# Minibinder substitutions against a Chloroflexota DUF3806 domain

The target is a DUF3806 domain-containing protein from Chloroflexota, and the sequence used may be just one domain of it.

Target sequence: MPTESLQFLPPTQARQLAELADRARLSLSRFASVDVMFDAVGLQMLDEWIDRHLHQFPQPSRDIVTVWGAFLGEVFRRRFHGEWAIDASQRKPRLGVVCPRDQRGLLFIDVMEQVQRRIKHDMQESLAFYYAEKSVEIREVEL

The site is a mostly helical surface that mixes nonpolar and acidic side chains. The binder, a 66-residue miniprotein, meets it with four strands and adjoining loops.

Starting binder: MIRVDLDDPRVEILSEIRAPVSPRKISTLYLVRLRRRLIAVNIIRTFYRDGSVRIRQYTKEIKISR

Folding the sequences together gives this model.
């Protein structure tokens, strides 16, 4: 992935995404009656929230989709010391989180694309699965 | 989709993360190794008031590019 196509978000915009994610975390915490964290368990709970939302609103608003993407990105940002960024390497710029890999290089986490895949393909493309898959990729777990 | 029998002695469970995602539903996410393959397994258990349990399994092989 070419690093010169990455545009790190200004601090104010990155903070706005983190605040959006934290509001989602607090909402999840109220509904679950537990303290939801930015981790794998939190993503399992977000997957349930998405499932309930889609049952009632099969075409979720752009705003709620952004909330889900912000939560996913904030998990990666905190767990893998990532940074919010725009990947401008393609025709349409993509919002996500750039994470350093344990051995070498960077990995771009395309949070909005993954949320769209979750909506389209249900639990087969769950956010928790995505986190597990990318965690293996970042840490380069051996077979 | 690959079905994984978690009781199979050839399945090595590398991690297990259990979340009570709703009052009557538990999602357990496993990362397993089977014959040099890495597979993510999500077991979703729904507990109904009549005592019955619905179990759904989702799996995804994790491809590692060396």

All structures and outcomes here come from computation, and none from experiment. Each design is built on the running best and compared with it, and substitutions always refer to the binder.

## The sheet and its edges

The first design is R36I+V41L+I44L+K60R. Binder R36, V41 and I44 only graze target L143, F129 and M123, respectively, while K60 lies against F129 and forms salt bridges with E125 and E133. The predicted binding verdict is strongly unfavorable. No reliable pose emerges, so the loss cannot be traced to any one of these mostly conservative substitutions.

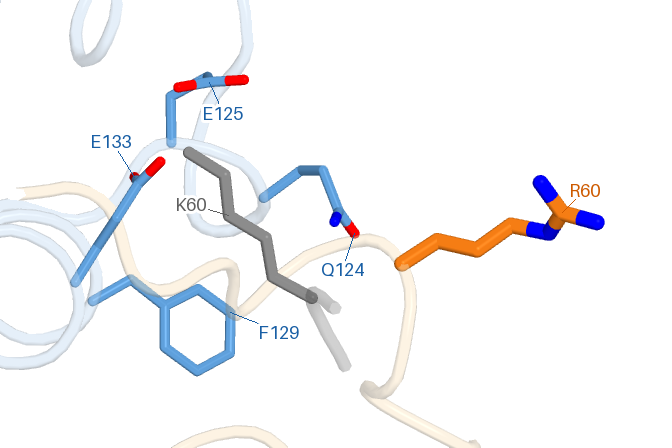
K60R laid onto the earlier pose near target Q124, E125, F129 and E133, with the old side chain gray, the new one orange and target residues blue. Dashes in these pictures mark polar contacts in a single prediction; the text counts only contacts that most of the models share.

In P20F+V21Y+I64V, binder P20 starts against target M45, V21 against Q44, M45 and E48, and I64 against V136 and L143. For this variant, predicted affinity declines. Y21 keeps the valine's partners, but F20 hardly reaches M45 and V64 retains only L143. Adjacent aromatic rings may be too bulky for this part of strand 1, though the substitutions are not tested separately.

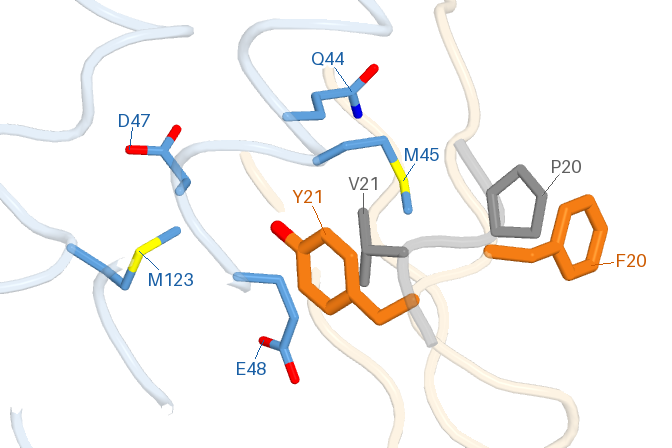
V21Y and P20F with target Q44, M45, D47, E48 and M123.

L38A shortens a strand 3 leucine that rests on target V136, V141 and L143. The binder is now expected to bind less readily. Alanine reaches only L143, and binder L31 also loses V136. The leucine probably fills space in this nonpolar cluster that a methyl group cannot.

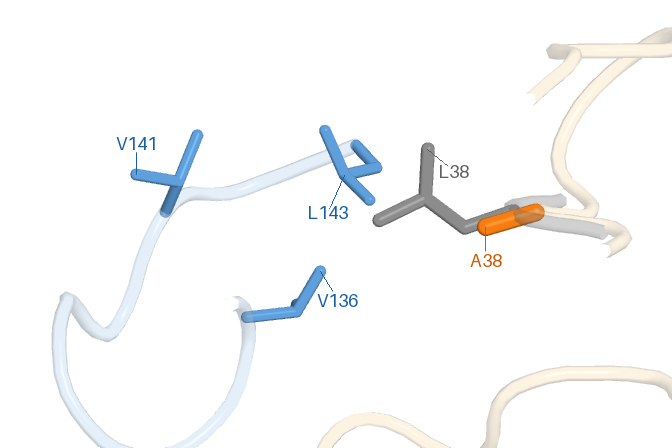
L38A with target V136, V141 and L143.

M1Q+A19L+K60N changes binder M1, which brushes target Q124, A19, which sits on target V41 and Q44, and the salt-bridging K60. The computed verdict is strongly unfavorable, and the binder finds no dependable pose. Leucine may crowd the close approach at position 19, but the other substitutions could also be responsible.

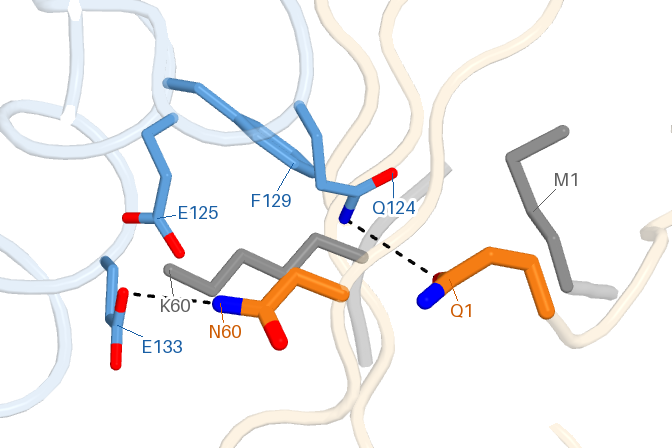
K60N and M1Q with target Q124, E125, F129 and E133.

K25V+T28K+R33D alters strand 2, where binder K25 forms a salt bridge with target E48, T28 skims Q44, and R33 hydrogen-bonds to the E142 backbone. Modelled affinity falls. V25 only brushes target R52, K28 still skims Q44, and D33 makes no lasting contact. Binder R56 takes up a salt bridge with E48, which apparently does not make up for the lost polar contacts.

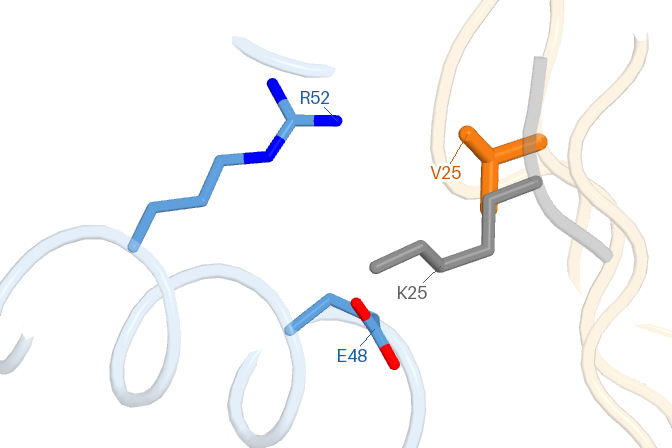
K25V with target E48 and R52.

L29A+R36N+K60R+I62V involves binder L29, on target A128 and F129; R36, at the fringe of L143; K60, paired with E125 and E133; and I62, on E133 and V136. The binder is predicted to bind far less readily. N36, R60 and V62 keep their predecessors' partners, while A29 leaves A128 and F129 to contact Q44. Lost cover over F129 is a plausible cause, although K60R has now appeared in two large declines.

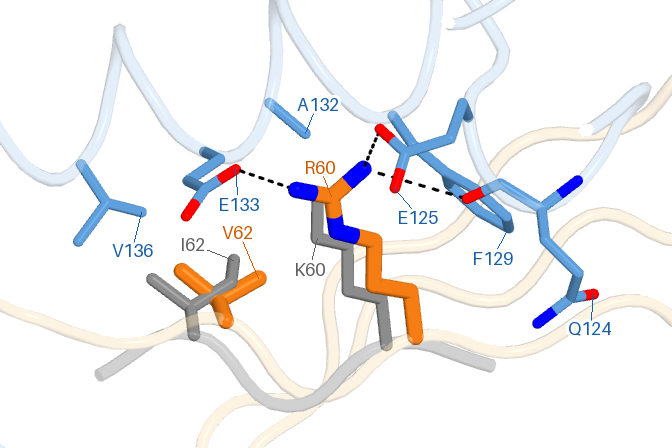
K60R and I62V with target Q124, E125, F129, A132, E133 and V136.

## The Q44 and F129 helices

V21I adds one carbon to the binder valine lying on target Q44, M45 and E48. The predicted verdict is favorable, and V21I joins the running best. Isoleucine keeps the same partners, binder S22 gains a hydrogen bond to target R52, and binder S27 trades its backbone hydrogen bond to Q44 for packing. A slightly larger branched side chain seems to fill this spot more snugly.

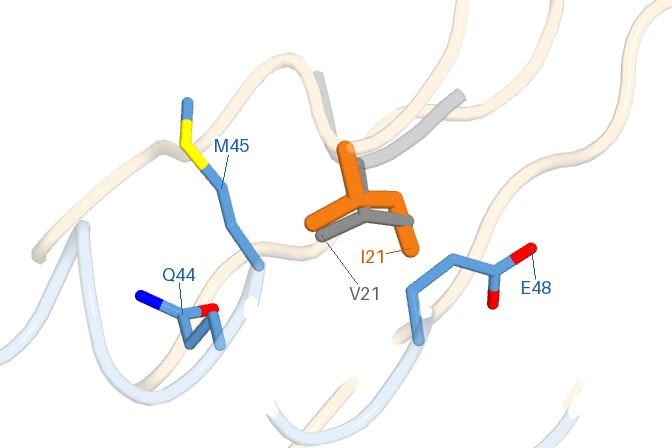
V21I with target Q44, M45 and E48.

A40L enlarges a binder alanine that sits on target F129. Computed affinity declines. Leucine reaches A132 and E133 as well, but binder L31 loses target V136 and binder L38 loses target V141. The extra bulk may prop the sheet away from the neighboring nonpolar patch.

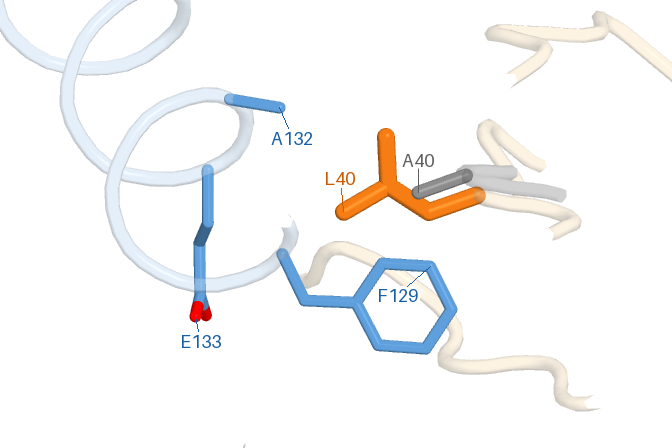
A40L with target F129, A132 and E133.

N42D puts a negative charge on another binder residue touching target F129. The binder is expected to bind about as before, and the substitution is not kept. Aspartate still lies against the ring, suggesting that asparagine's amide makes no essential interaction.

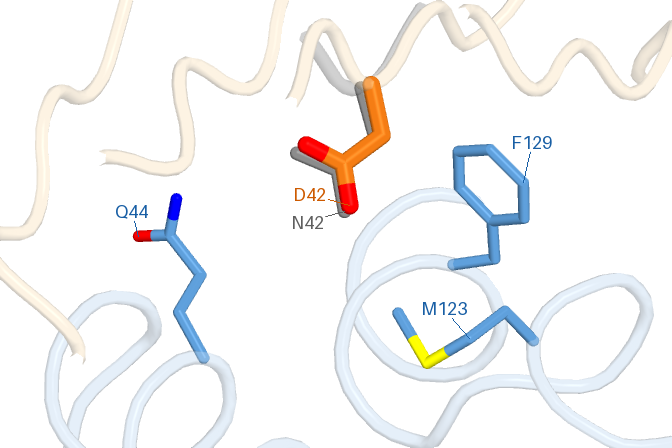
N42D with target Q44, M123 and F129.

I17M+A19M+A40V+I62F comes next. Binder I17 contacts target A40 and V41 and makes a backbone hydrogen bond to Q44, and A19 rests on target V41 and Q44. Binder A40 faces target F129, and I62 covers E133 and V136. The modelled verdict is strongly unfavorable, with no trustworthy pose. Crowding is possible, since both alanines and I62 grow, but no single cause can be identified.

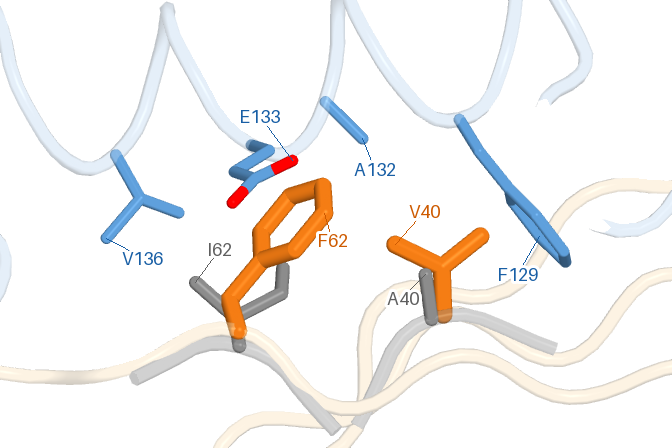
I62F and A40V laid onto the earlier pose, with target F129, A132, E133 and V136.

I17M+R18D+L31Y+T59D again replaces binder I17, along with R18, which grazes target V41, L31, which rests on V136, and T59, whose backbone hydrogen-bonds to Q124. Predicted affinity drops sharply. M17 and D59 preserve the backbone hydrogen bonds, but M17 loses target A40 and Y31 moves to A132. Binder A19, P20 and I21 also lose some packing. The added aspartates may suit this acidic surface poorly, though D18 stays peripheral.

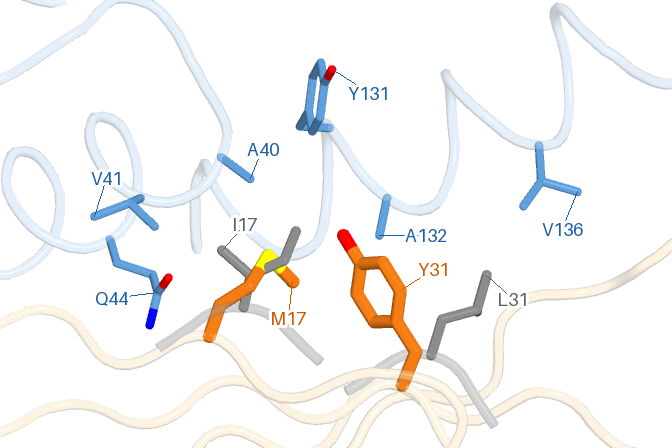
I17M and L31Y with target A40, V41, Q44, Y131, A132 and V136.

P20Y+I21F+R66Q replaces binder P20, on target M45, I21, on Q44, M45 and E48, and R66, which has no stable partner. The binder is computed to bind much less readily. F21 keeps the isoleucine's partners, Y20 scarcely meets M45, and Q66 stays free. Binder A19 loses target V41, and the S22 hydrogen bond to target R52 disappears. As with P20F+V21Y, paired rings appear to unsettle strand 1.

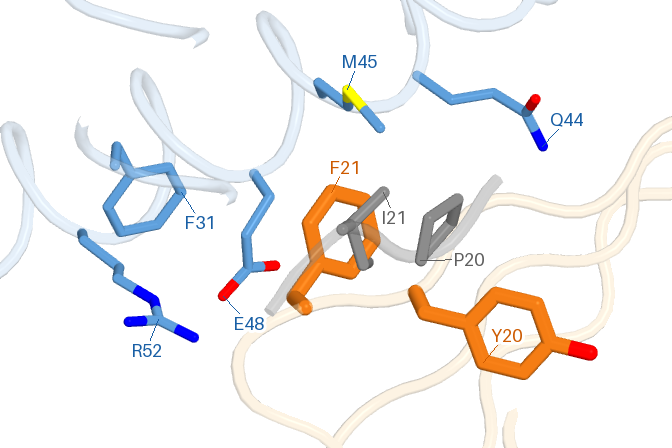
I21F and P20Y with target F31, Q44, M45, E48 and R52.

## The terminal loop and the sheet's face

R33L+V41A+I44V removes binder R33, which hydrogen-bonds to the target E142 backbone and leans on L143, and trims binder V41 and I44, which only skim F129 and M123. The predicted verdict is strongly unfavorable, and no credible pose results. The contacts do not explain a loss this large; the smaller side chains might weaken the binder's own fold.

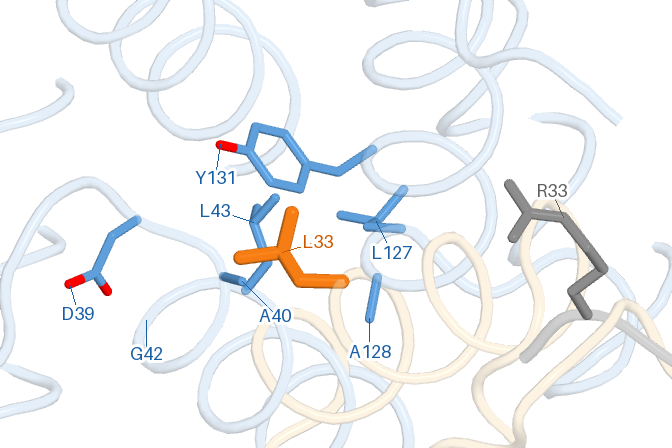
R33L laid onto the earlier pose, with target D39, A40, G42, L43, L127, A128 and Y131.

In S22A+V41Y+K63P+S65R, binder S22 starts with a hydrogen bond to target R52, binder V41 grazes F129, and K63 and S65 have no regular partners. Modelled affinity improves, and all four substitutions are carried forward. P63 settles against target E133, and R65 forms a salt bridge with E140 despite lying near the like-charged R101. A22 and Y41 make only glancing contact, and binder R33 loses its hydrogen bond to E142. Better anchoring of the terminal loop may explain the gain, but no substitution can take sole credit.

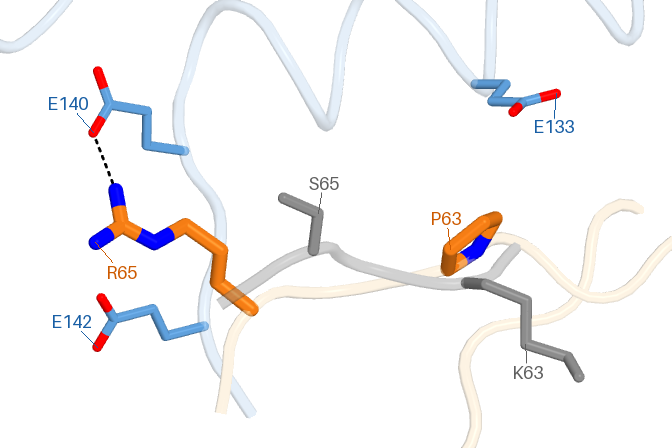
S65R and K63P with target E133, E140 and E142, the old binder laid onto the new pose.

N42I replaces the binder asparagine on target F129 with a branched hydrocarbon. The binder is predicted to bind more readily, and this becomes the running best. I42 touches M123 as well as F129, and binder L29 gains a backbone hydrogen bond to target Q44. Since aspartate made little difference here, the benefit probably comes from covering nonpolar surface with a nonpolar side chain.

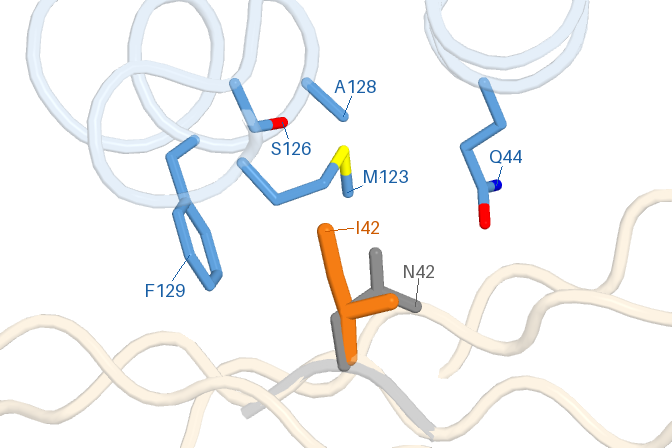
N42I with target Q44, M123, S126, A128 and F129.

R56K exchanges one basic residue for another at a strand 4 position with no persistent target contact. The computed verdict is neutral, and arginine stays. Lysine also finds no lasting partner, which fits the lack of effect.

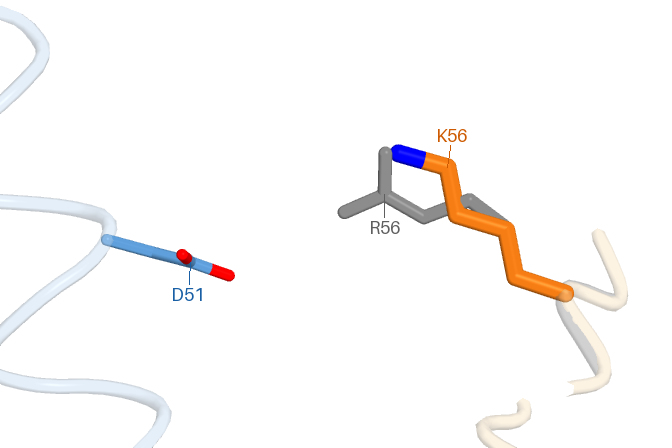
R56K with target D51.

Y41V+K60F+I64V restores valine at binder position 41, where tyrosine skims target F129. It also replaces K60, which contacts F129 and pairs with E125 and E133, and shortens I64, on L143. Predicted affinity improves, and the substitutions are kept. F60 gives up the salt bridges and packs against F129 and E133, while V41 and V64 keep the previous contacts. Aromatic packing may be worth more here than exposed ion pairs, although K60F is never tested alone.

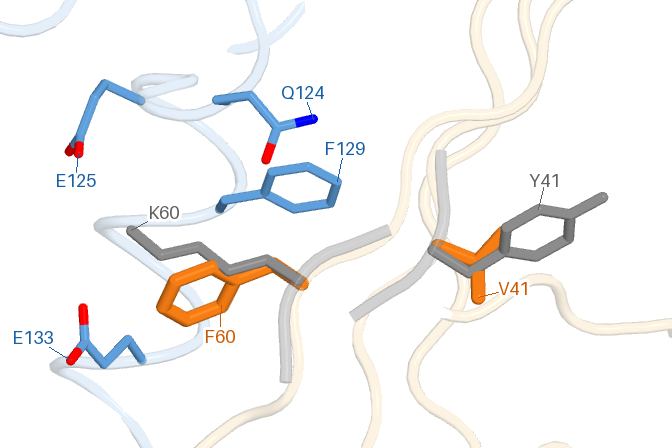
K60F and Y41V with target Q124, E125, F129 and E133.

## The whole interface

The best design overall is that last one, which differs from the start by V21I+S22A+N42I+K60F+K63P+I64V+S65R. It is predicted to bind far better than the starting binder, and its interface is modelled with confidence.

Best binder sequence: MIRVDLDDPRVEILSEIRAPIAPRKISTLYLVRLRRRLIAVIIIRTFYRDGSVRIRQYTFEIPVRR

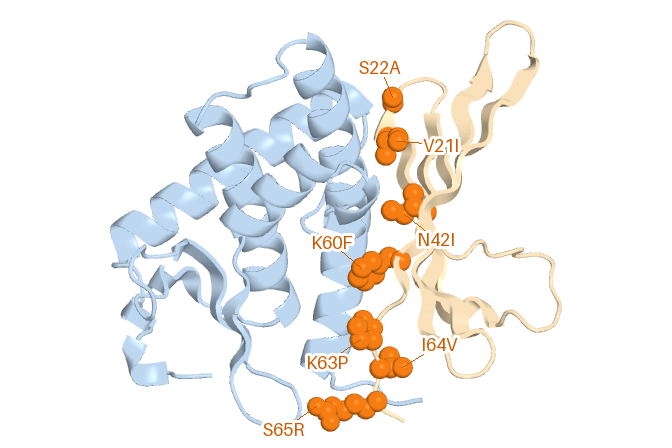
The final complex, with the target pale blue, the binder pale orange and side chains that differ from the start as orange spheres.

The predictions favor nonpolar cover over target F129 and M123, supplied by binder L29, A40, I42, Y58 and F60. Position 42 does better with isoleucine than with asparagine or aspartate, and position 40 prefers alanine to leucine. Position 60 accepts phenylalanine and need not be charged.

Along the target's Q44 helix, they favor isoleucine at binder position 21, with the small A19 and the K25 salt bridge to target E48 left in place. Binder I17, S27 and L29 hydrogen-bond to Q44, while P20 rests on target V34, and A22 and P23 on target F31.

Toward the target's C-terminus, the predictions favor a full-sized leucine at binder position 38 and aliphatic residues at 62 and 64, which together cover target V136 and L143. P63 and R65 belong to a favorable combination, and in the best model binder R65 and R66 hydrogen-bond to the backbone of target L143.

The clearest things to avoid are shrinking binder L38 and enlarging binder A40 to leucine. On the weaker evidence of combined substitutions, the predictions also disfavor paired aromatics at binder positions 20 and 21, larger residues at 19, alanine at 29, and replacing K25 or R33.